# A nanobody against a Paenibacillus cupin

A lysine on one strand of the target, a cupin type-2 domain-containing protein from Paenibacillus, faces a cluster of acidic side chains on the starting nanobody. All structures and binding outcomes here come from computer prediction, with nothing measured.

Target sequence: MDIQHFSAGPHPHPYPNSPFTKKILFQEPGRVVFVLTFDPGQQLPVHKHPGACLYATLLEGAGTVYADGQGVEIAHGQAIRVSGEEEFSYRSREHSKSVLYVTLIQS

Starting nanobody: QVQLVESGGGLVQVGGSLRLSCVVSGSDFSGEDVGWYRQAPGKRREMVADIEALGGPIYAGSVKGRFTISRDNAKKTSYLQMNNVKPEDTGVYYCRLESRDDYWGQGTQVTVSS

The predicted pose of the binder on its target:
């Protein structure tokens, strides 16, 4: 059993000009589990994960998930699945931080 | 012991190009994400680009379209190609091996002159 700690609360943000913070929890061949933390209104820039699939759960806050430009609003407790062939991005709501728990699995 | 060594920094004229390298030893490398960060004098270190093992690249808005991040897993090396450089690109550039135990290089200076 391997337990990784992370905090969903405010942390000193070491890179204030970064669009988000990433904390790797587990890293294995063909899969990675990590947490993304967003200040209000911050955005994860558009990108793809070719050959993999993205699963994410919003642990805190609310924001908009974009898949190939189609936006869907999500709130805490909701989960998403995005194909690695889709362009993915996320924007935290203007008055809400976000904590996104992400698993990438290679197909 | 994990080590990251950046190289390729130096003086470059506005609008010019420069290629930075980050050689990683003591790690598998291929399963880990690599980030490039920069720090100007009197400012905090900021993310420039990230290349994921399973995706990306990801770019800060200030460099998107001008910089290109890449990796060569066989050489355990990440590259940052800097094109059309601007005075605000001046700073110390650091590579980061993004793993459970985060590792940083010592940095390489880039100075953009007019």

Numbering runs sequentially along each chain and follows no antibody scheme. The lysine is the target's Lys22, which forms salt bridges with the binder's Asp33, Asp50 and Glu98. Each step makes one or more swaps in the incumbent, the best design so far, and is compared with it.

## Step 1: Glutamate in place of Asp33, phenylalanine in place of Leu54, serine in place of Arg100

Together, these swaps are predicted to weaken binding. In the incumbent, Asp33 in CDR1 pairs with the target's Lys22, and Leu54 in CDR2 nestles against its Gly30, Arg31, Leu104 and Gln106. Arg100 in CDR3 pairs with target Asp2 and rests on Gln4. The variant cannot be placed reliably on the target, and no single swap can be blamed.

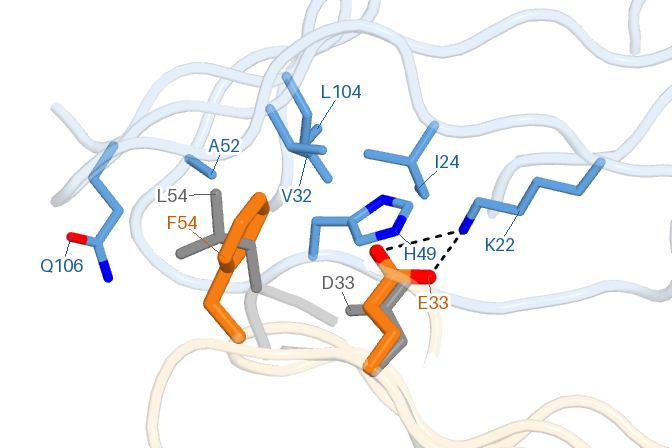
Phenylalanine in place of Leu54 and glutamate in place of Asp33 near target Lys22, Leu104 and Gln106, with old side chains gray, new ones orange and target residues blue. These views use one predicted model apiece and draw its polar contacts as dashes; the description keeps to bonds found in a majority of the models.

## Step 2: Serine in place of Ile58

The thing to know about this CDR2 swap is that it greatly weakens the predicted interaction. Ile58 lies against the target's Pro45 and His47, and with serine no dependable pose emerges. A small polar group probably cannot replace the hydrocarbon surface covering those rings.

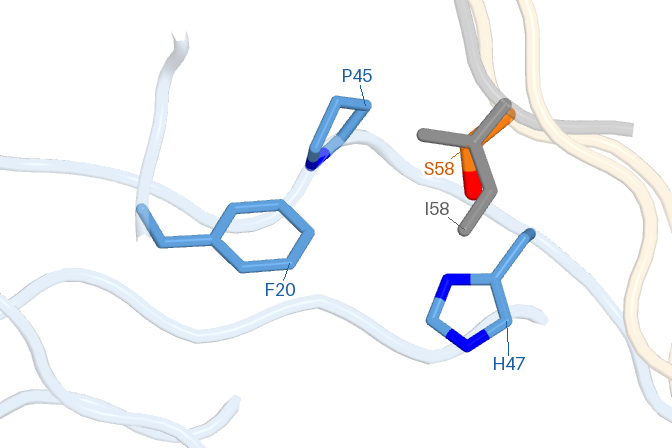
Serine in place of Ile58, with target Phe20, Pro45 and His47.

## Step 3: Histidine in place of Leu54

With this swap, the modelled complex seems far more loosely bound. Leucine's contacts around the target's Leu104 and Gln106 give way to an uncertain arrangement. A flat, polar ring may be a poor match for a patch that accommodates a branched aliphatic side chain.

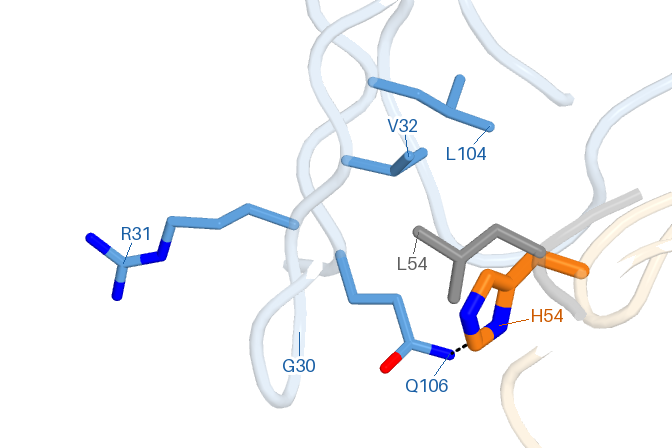
Histidine in place of Leu54, with target Gly30, Arg31, Val32, Leu104 and Gln106.

## Step 4: Tyrosine in place of Asp50, serine in place of Glu52, threonine in place of Ser99

This variant's predicted engagement with the target likely fades sharply. In the incumbent's CDR2, Asp50 pairs with target Lys22 and Glu52 hydrogen-bonds to target His49, while Ser99 in CDR3 only grazes target Ile24 and Gln27. The variant has no trustworthy pose. Removing both acids is a plausible cause, though the effects cannot be separated.

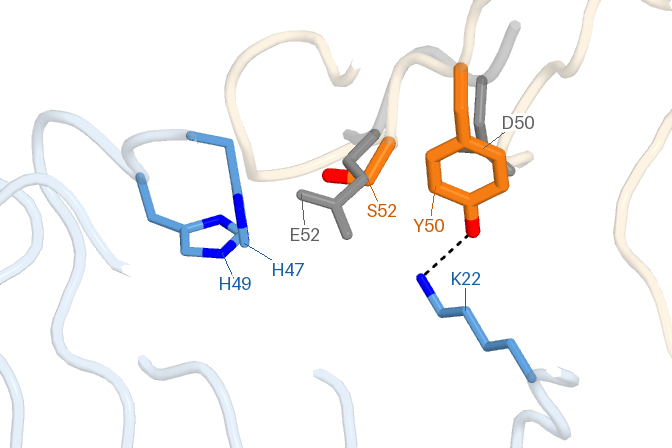
Serine in place of Glu52 and tyrosine in place of Asp50, with target Lys22, His47 and His49.

## Step 5: Lysine in place of Asp33

This swap is predicted to weaken binding severely. It puts a positive charge where aspartate forms a salt bridge with the target's Lys22. Both the lost pairing and repulsion between the lysines could explain why the model finds no convincing complex.

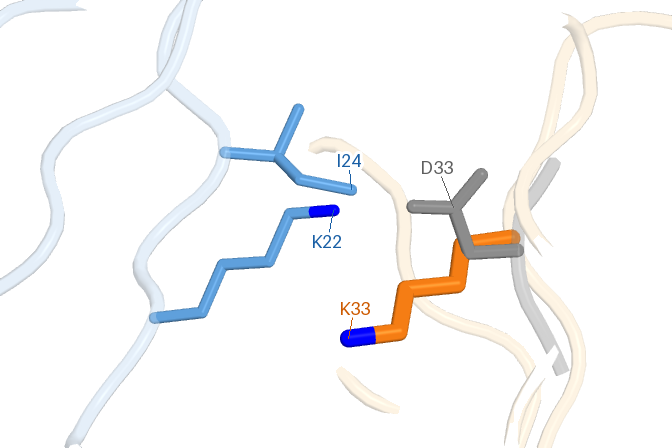
Lysine in place of Asp33, with target Lys22 and Ile24.

## Step 6: Glutamine in place of Glu52

This swap leaves the predicted interaction essentially alone, and the incumbent stays. Glutamine hydrogen-bonds to the target's His49 as glutamate does. The two have nearly the same reach, so the negative charge appears dispensable here.

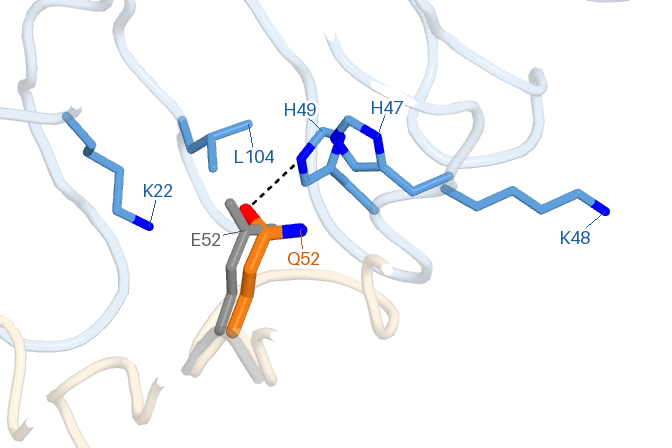
Glutamine in place of Glu52, with target Lys22, His47, Lys48 and His49.

## Step 7: Threonine in place of Glu52

With threonine here, the modelled complex seems much more loosely bound. The incumbent's hydrogen bond to target His49 has no clear successor, since the whole pose becomes doubtful. Neutral glutamine is tolerated, so threonine's short, branched shape is a likelier problem than its lack of charge.

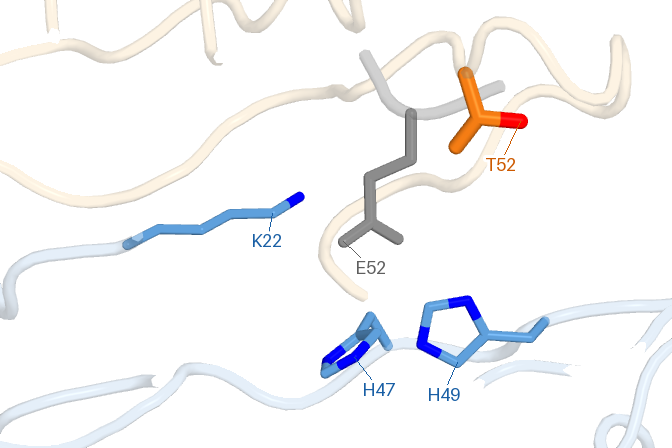
Threonine in place of Glu52, with target Lys22, His47 and His49.

## Step 8: Isoleucine in place of Gly31

The variant's computed engagement likely intensifies, and it becomes the incumbent. Gly31 in CDR1 offers only a backbone hydrogen bond to the target's Gln27. Isoleucine keeps that bond and adds a side chain that lies along target Gln27, Glu28 and Pro29. The newly covered surface seems to outweigh the loss of packing between the binder's Glu32 and target Gln27.

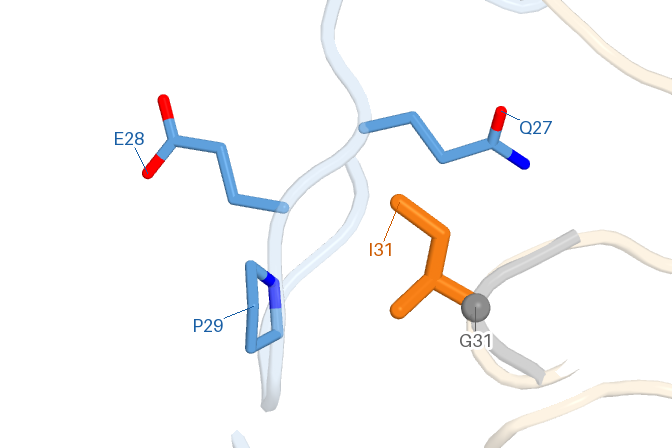
Isoleucine in place of Gly31, with target Gln27, Glu28 and Pro29.

## Step 9: Glycine in place of Arg96

This CDR3 swap is predicted to weaken binding greatly. Arg96 merely brushes the target's Tyr15 and Lys22, and glycine makes no lasting contact, but the effects spread. The binder's Asp50 and Glu98 lose their salt bridges to Lys22, and Glu98 loses a backbone hydrogen bond to target Gln27. Binder Glu52 picks up Lys22 and Tyr37 meets target Tyr15, without making up the loss. The arginine may hold the neighboring acids in position.

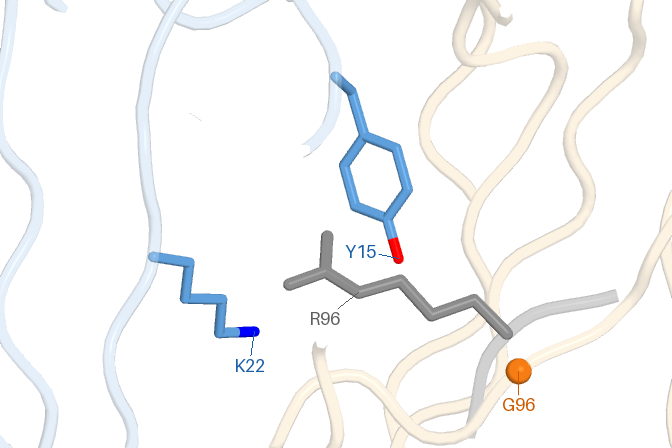
Glycine in place of Arg96, with target Tyr15 and Lys22.

## Step 10: Serine in place of Leu54

The thing to know about serine here is that the predicted interaction becomes far weaker, with no settled pose. It is probably too small and polar to cover the target's Gly30, Arg31, Leu104 and Gln106. Taken with histidine, this suggests a need for both leucine's shape and its hydrophobicity.

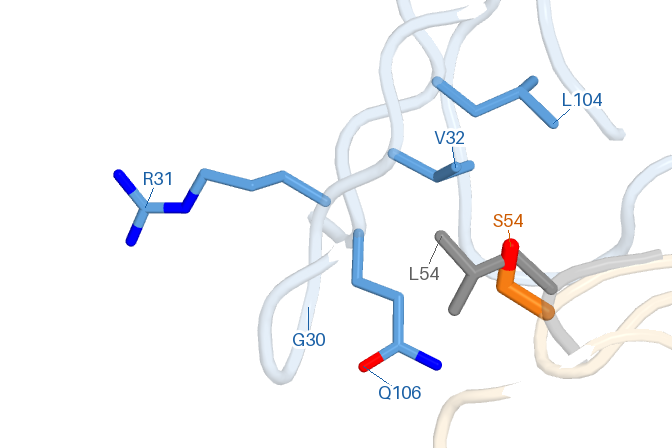
Serine in place of Leu54, with target Gly30, Arg31, Val32, Leu104 and Gln106.

## Step 11: Threonine in place of Asp33

With this swap, the predicted complex seems far looser. Threonine cannot form aspartate's salt bridge to the target's Lys22, and the binder's placement becomes unreliable. A neutral residue fares badly just as lysine does, which suggests that the acid itself matters.

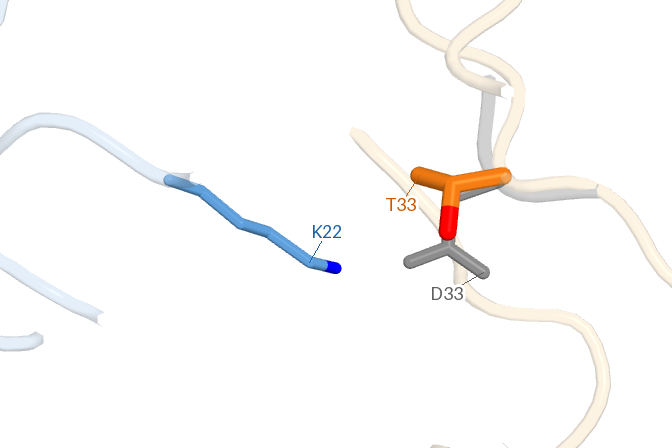
Threonine in place of Asp33, with target Lys22.

## Step 12: Glutamine in place of Glu52, alongside Ile31

This variant's modelled engagement likely remains steady, and the swap is not kept. The hydrogen bond to the target's His49 again survives. The binder's framework Tyr37 gains contact with target Tyr15, to no clear benefit.

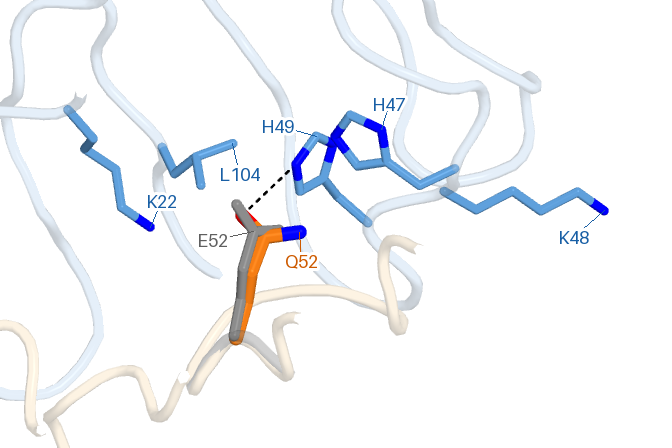
Glutamine in place of Glu52, with target His49 and nearby Lys22, His47, Lys48 and Leu104.

## Step 13: Methionine in place of Ile31

This swap is predicted to weaken binding. Methionine keeps isoleucine's backbone hydrogen bond to the target's Gln27 and its packing along Gln27, Glu28 and Pro29. Elsewhere, the binder's Glu98 loses its backbone bond to Gln27. Stiffer, branched isoleucine may seat this region better, though the contacts at position 31 do not explain the difference.

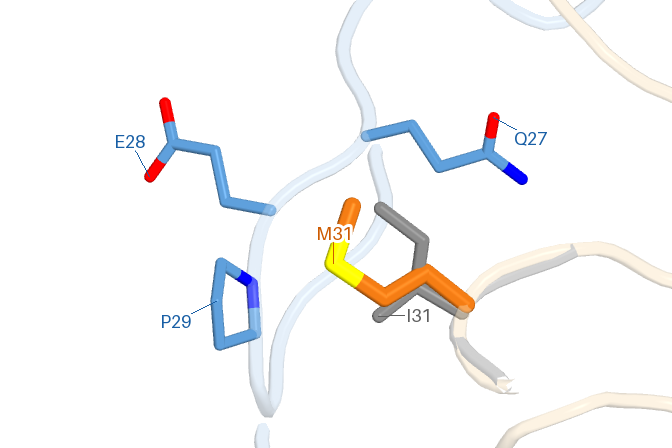
Methionine in place of Ile31, with target Gln27, Glu28 and Pro29.

## Step 14: Aspartate in place of Glu32, threonine in place of Gly55, lysine in place of Arg100

This combination greatly weakens the predicted interaction. In the incumbent, Glu32 in CDR1 skims target Gln27, and Gly55 in CDR2 lightly meets target Lys48, His49 and Pro50. Arg100 contacts target Asp2 and Gln4 and makes a backbone hydrogen bond to Lys23. The variant yields no credible pose. Threonine could crowd the CDR2 loop, but none of these swaps is tested alone.

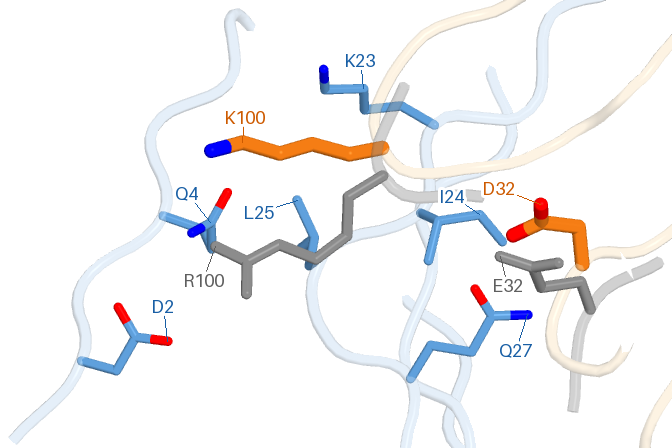
Lysine in place of Arg100 and aspartate in place of Glu32, with target Asp2, Gln4, Lys23 and Gln27.

## Step 15: Threonine in place of Glu52, serine in place of Gly56, asparagine in place of Asp101

With these swaps, the computed complex seems much more loosely bound, and its geometry is uncertain. In the incumbent, Glu52 bonds to target His49, Gly56 in CDR2 makes a backbone-to-backbone hydrogen bond with target Lys48, and Asp101 in CDR3 has no consistent partner. Threonine at 52 is already damaging alone, so this says little about the other swaps.

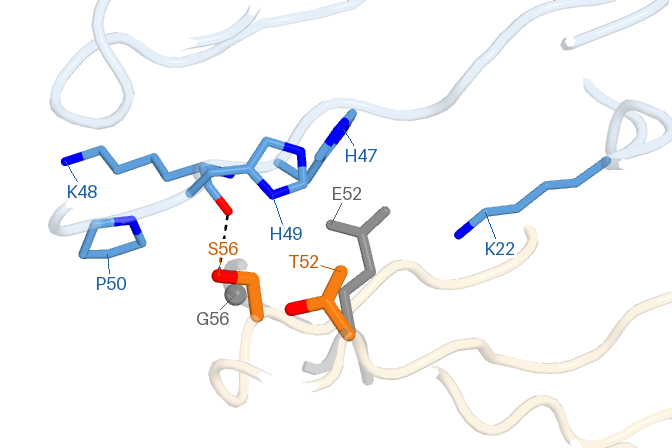
Serine in place of Gly56 and threonine in place of Glu52, with target His47, Lys48, His49 and Pro50.

## Step 16: Methionine in place of Glu52, alanine in place of Pro57, proline in place of Arg100

This variant's predicted engagement likely intensifies, and all three swaps enter the incumbent. Methionine packs against the target's His49 where glutamate hydrogen-bonds, consistent with a need for reach at 52. Ala57 in CDR2, like the proline it replaces, only grazes target Val46 and His47.

Pro100 gives up arginine's contacts with target Asp2 and Gln4, keeps the backbone bond to Lys23 and settles against hydrophobic Ile24. The binder's Gly55 also gains a backbone hydrogen bond to target His49, and Ile58 reaches target Phe20. Better nonpolar packing may explain the gain, but the credit belongs to the set.

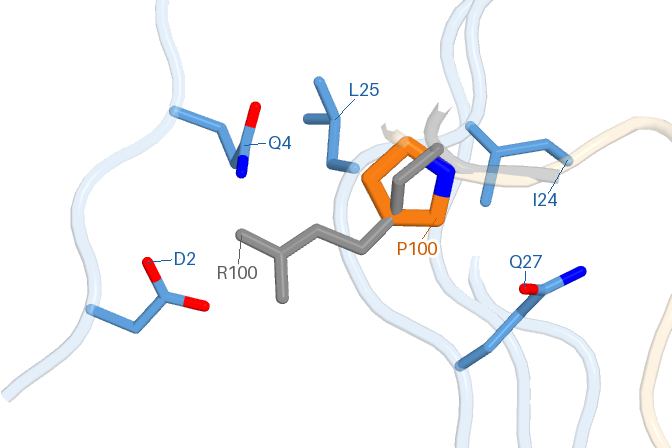
Proline in place of Arg100, with target Asp2, Gln4, Ile24, Leu25 and Gln27.

## Step 17: Arginine in place of Gly56

This swap is predicted to weaken binding greatly. Gly56 now has only slight contact with the target's Lys48, whereas arginine bonds to it backbone to backbone and lies against Lys48 and Pro50. However, the binder's Gly55 loses its bond to target His49. A bulky side chain may distort this glycine-rich turn, and its positive charge may sit poorly beside Lys48.

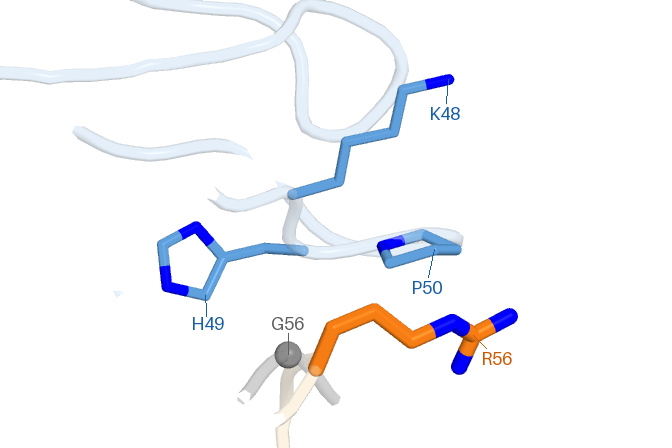
Arginine in place of Gly56, with target Lys48, His49 and Pro50.

## Step 18: Threonine in place of Ser99

The thing to know about this swap is that it strengthens the predicted interaction, giving a new incumbent. Threonine, like serine, just brushes the target's Ile24 and Gln27. The binder's Tyr37 gains packing on target Tyr15, while Ile31 loses its backbone bond to target Gln27. These shifts do not clearly explain the gain, though a branched side chain might steady CDR3. The poor result in step 4 thus probably owes more to the other swaps made there.

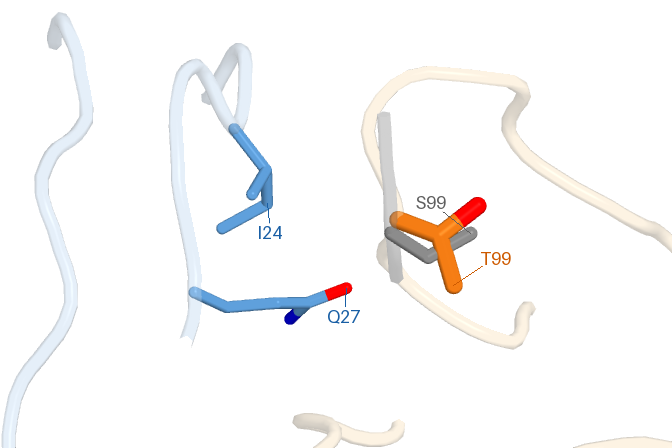
Threonine in place of Ser99, with target Ile24 and Gln27.

## The resulting design

The best design is the incumbent after step 18, carrying Ile31, Met52, Ala57, Thr99 and Pro100. It is predicted to bind far better than the starting nanobody, with moderate confidence in the modelled interface.

Final sequence: QVQLVESGGGLVQVGGSLRLSCVVSGSDFSIEDVGWYRQAPGKRREMVADIMALGGAIYAGSVKGRFTISRDNAKKTSYLQMNNVKPEDTGVYYCRLETPDDYWGQGTQVTVSS

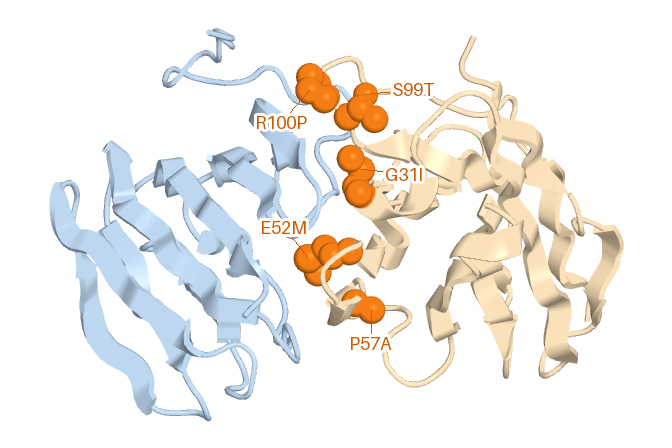
The whole final complex, with the target pale blue, the binder pale orange and side chains that differ from the start as orange spheres.

## What this target wants from a binder

The predictions favor an acidic cluster around the target's Lys22, formed by binder Asp33, Asp50 and Glu98. Of these, Asp33 has the most direct support. Arg96 appears to organize the cluster and, in the final model, hydrogen-bonds to the Lys22 backbone.

Around that center they favor hydrophobic side chains: isoleucine at 31 along target Gln27 to Pro29, leucine at 54 against target Leu104 and Gln106, and isoleucine at 58 against target Phe20 and His47. Position 52 seems to need a long side chain, charged or not, to reach target His49. Threonine is preferred to serine at 99, while Met52, Ala57 and Pro100 are supported only as a group. The binder's framework, including Tyr37, Met47 and Trp104, covers the target loop from Tyr15 to Phe20, but no swap tests it.

The predictions argue against losing the acid at 33, stripping the side chain from 96, shortening 52, placing polar residues at 54 or 58, and replacing Gly56 with a bulky, positive residue.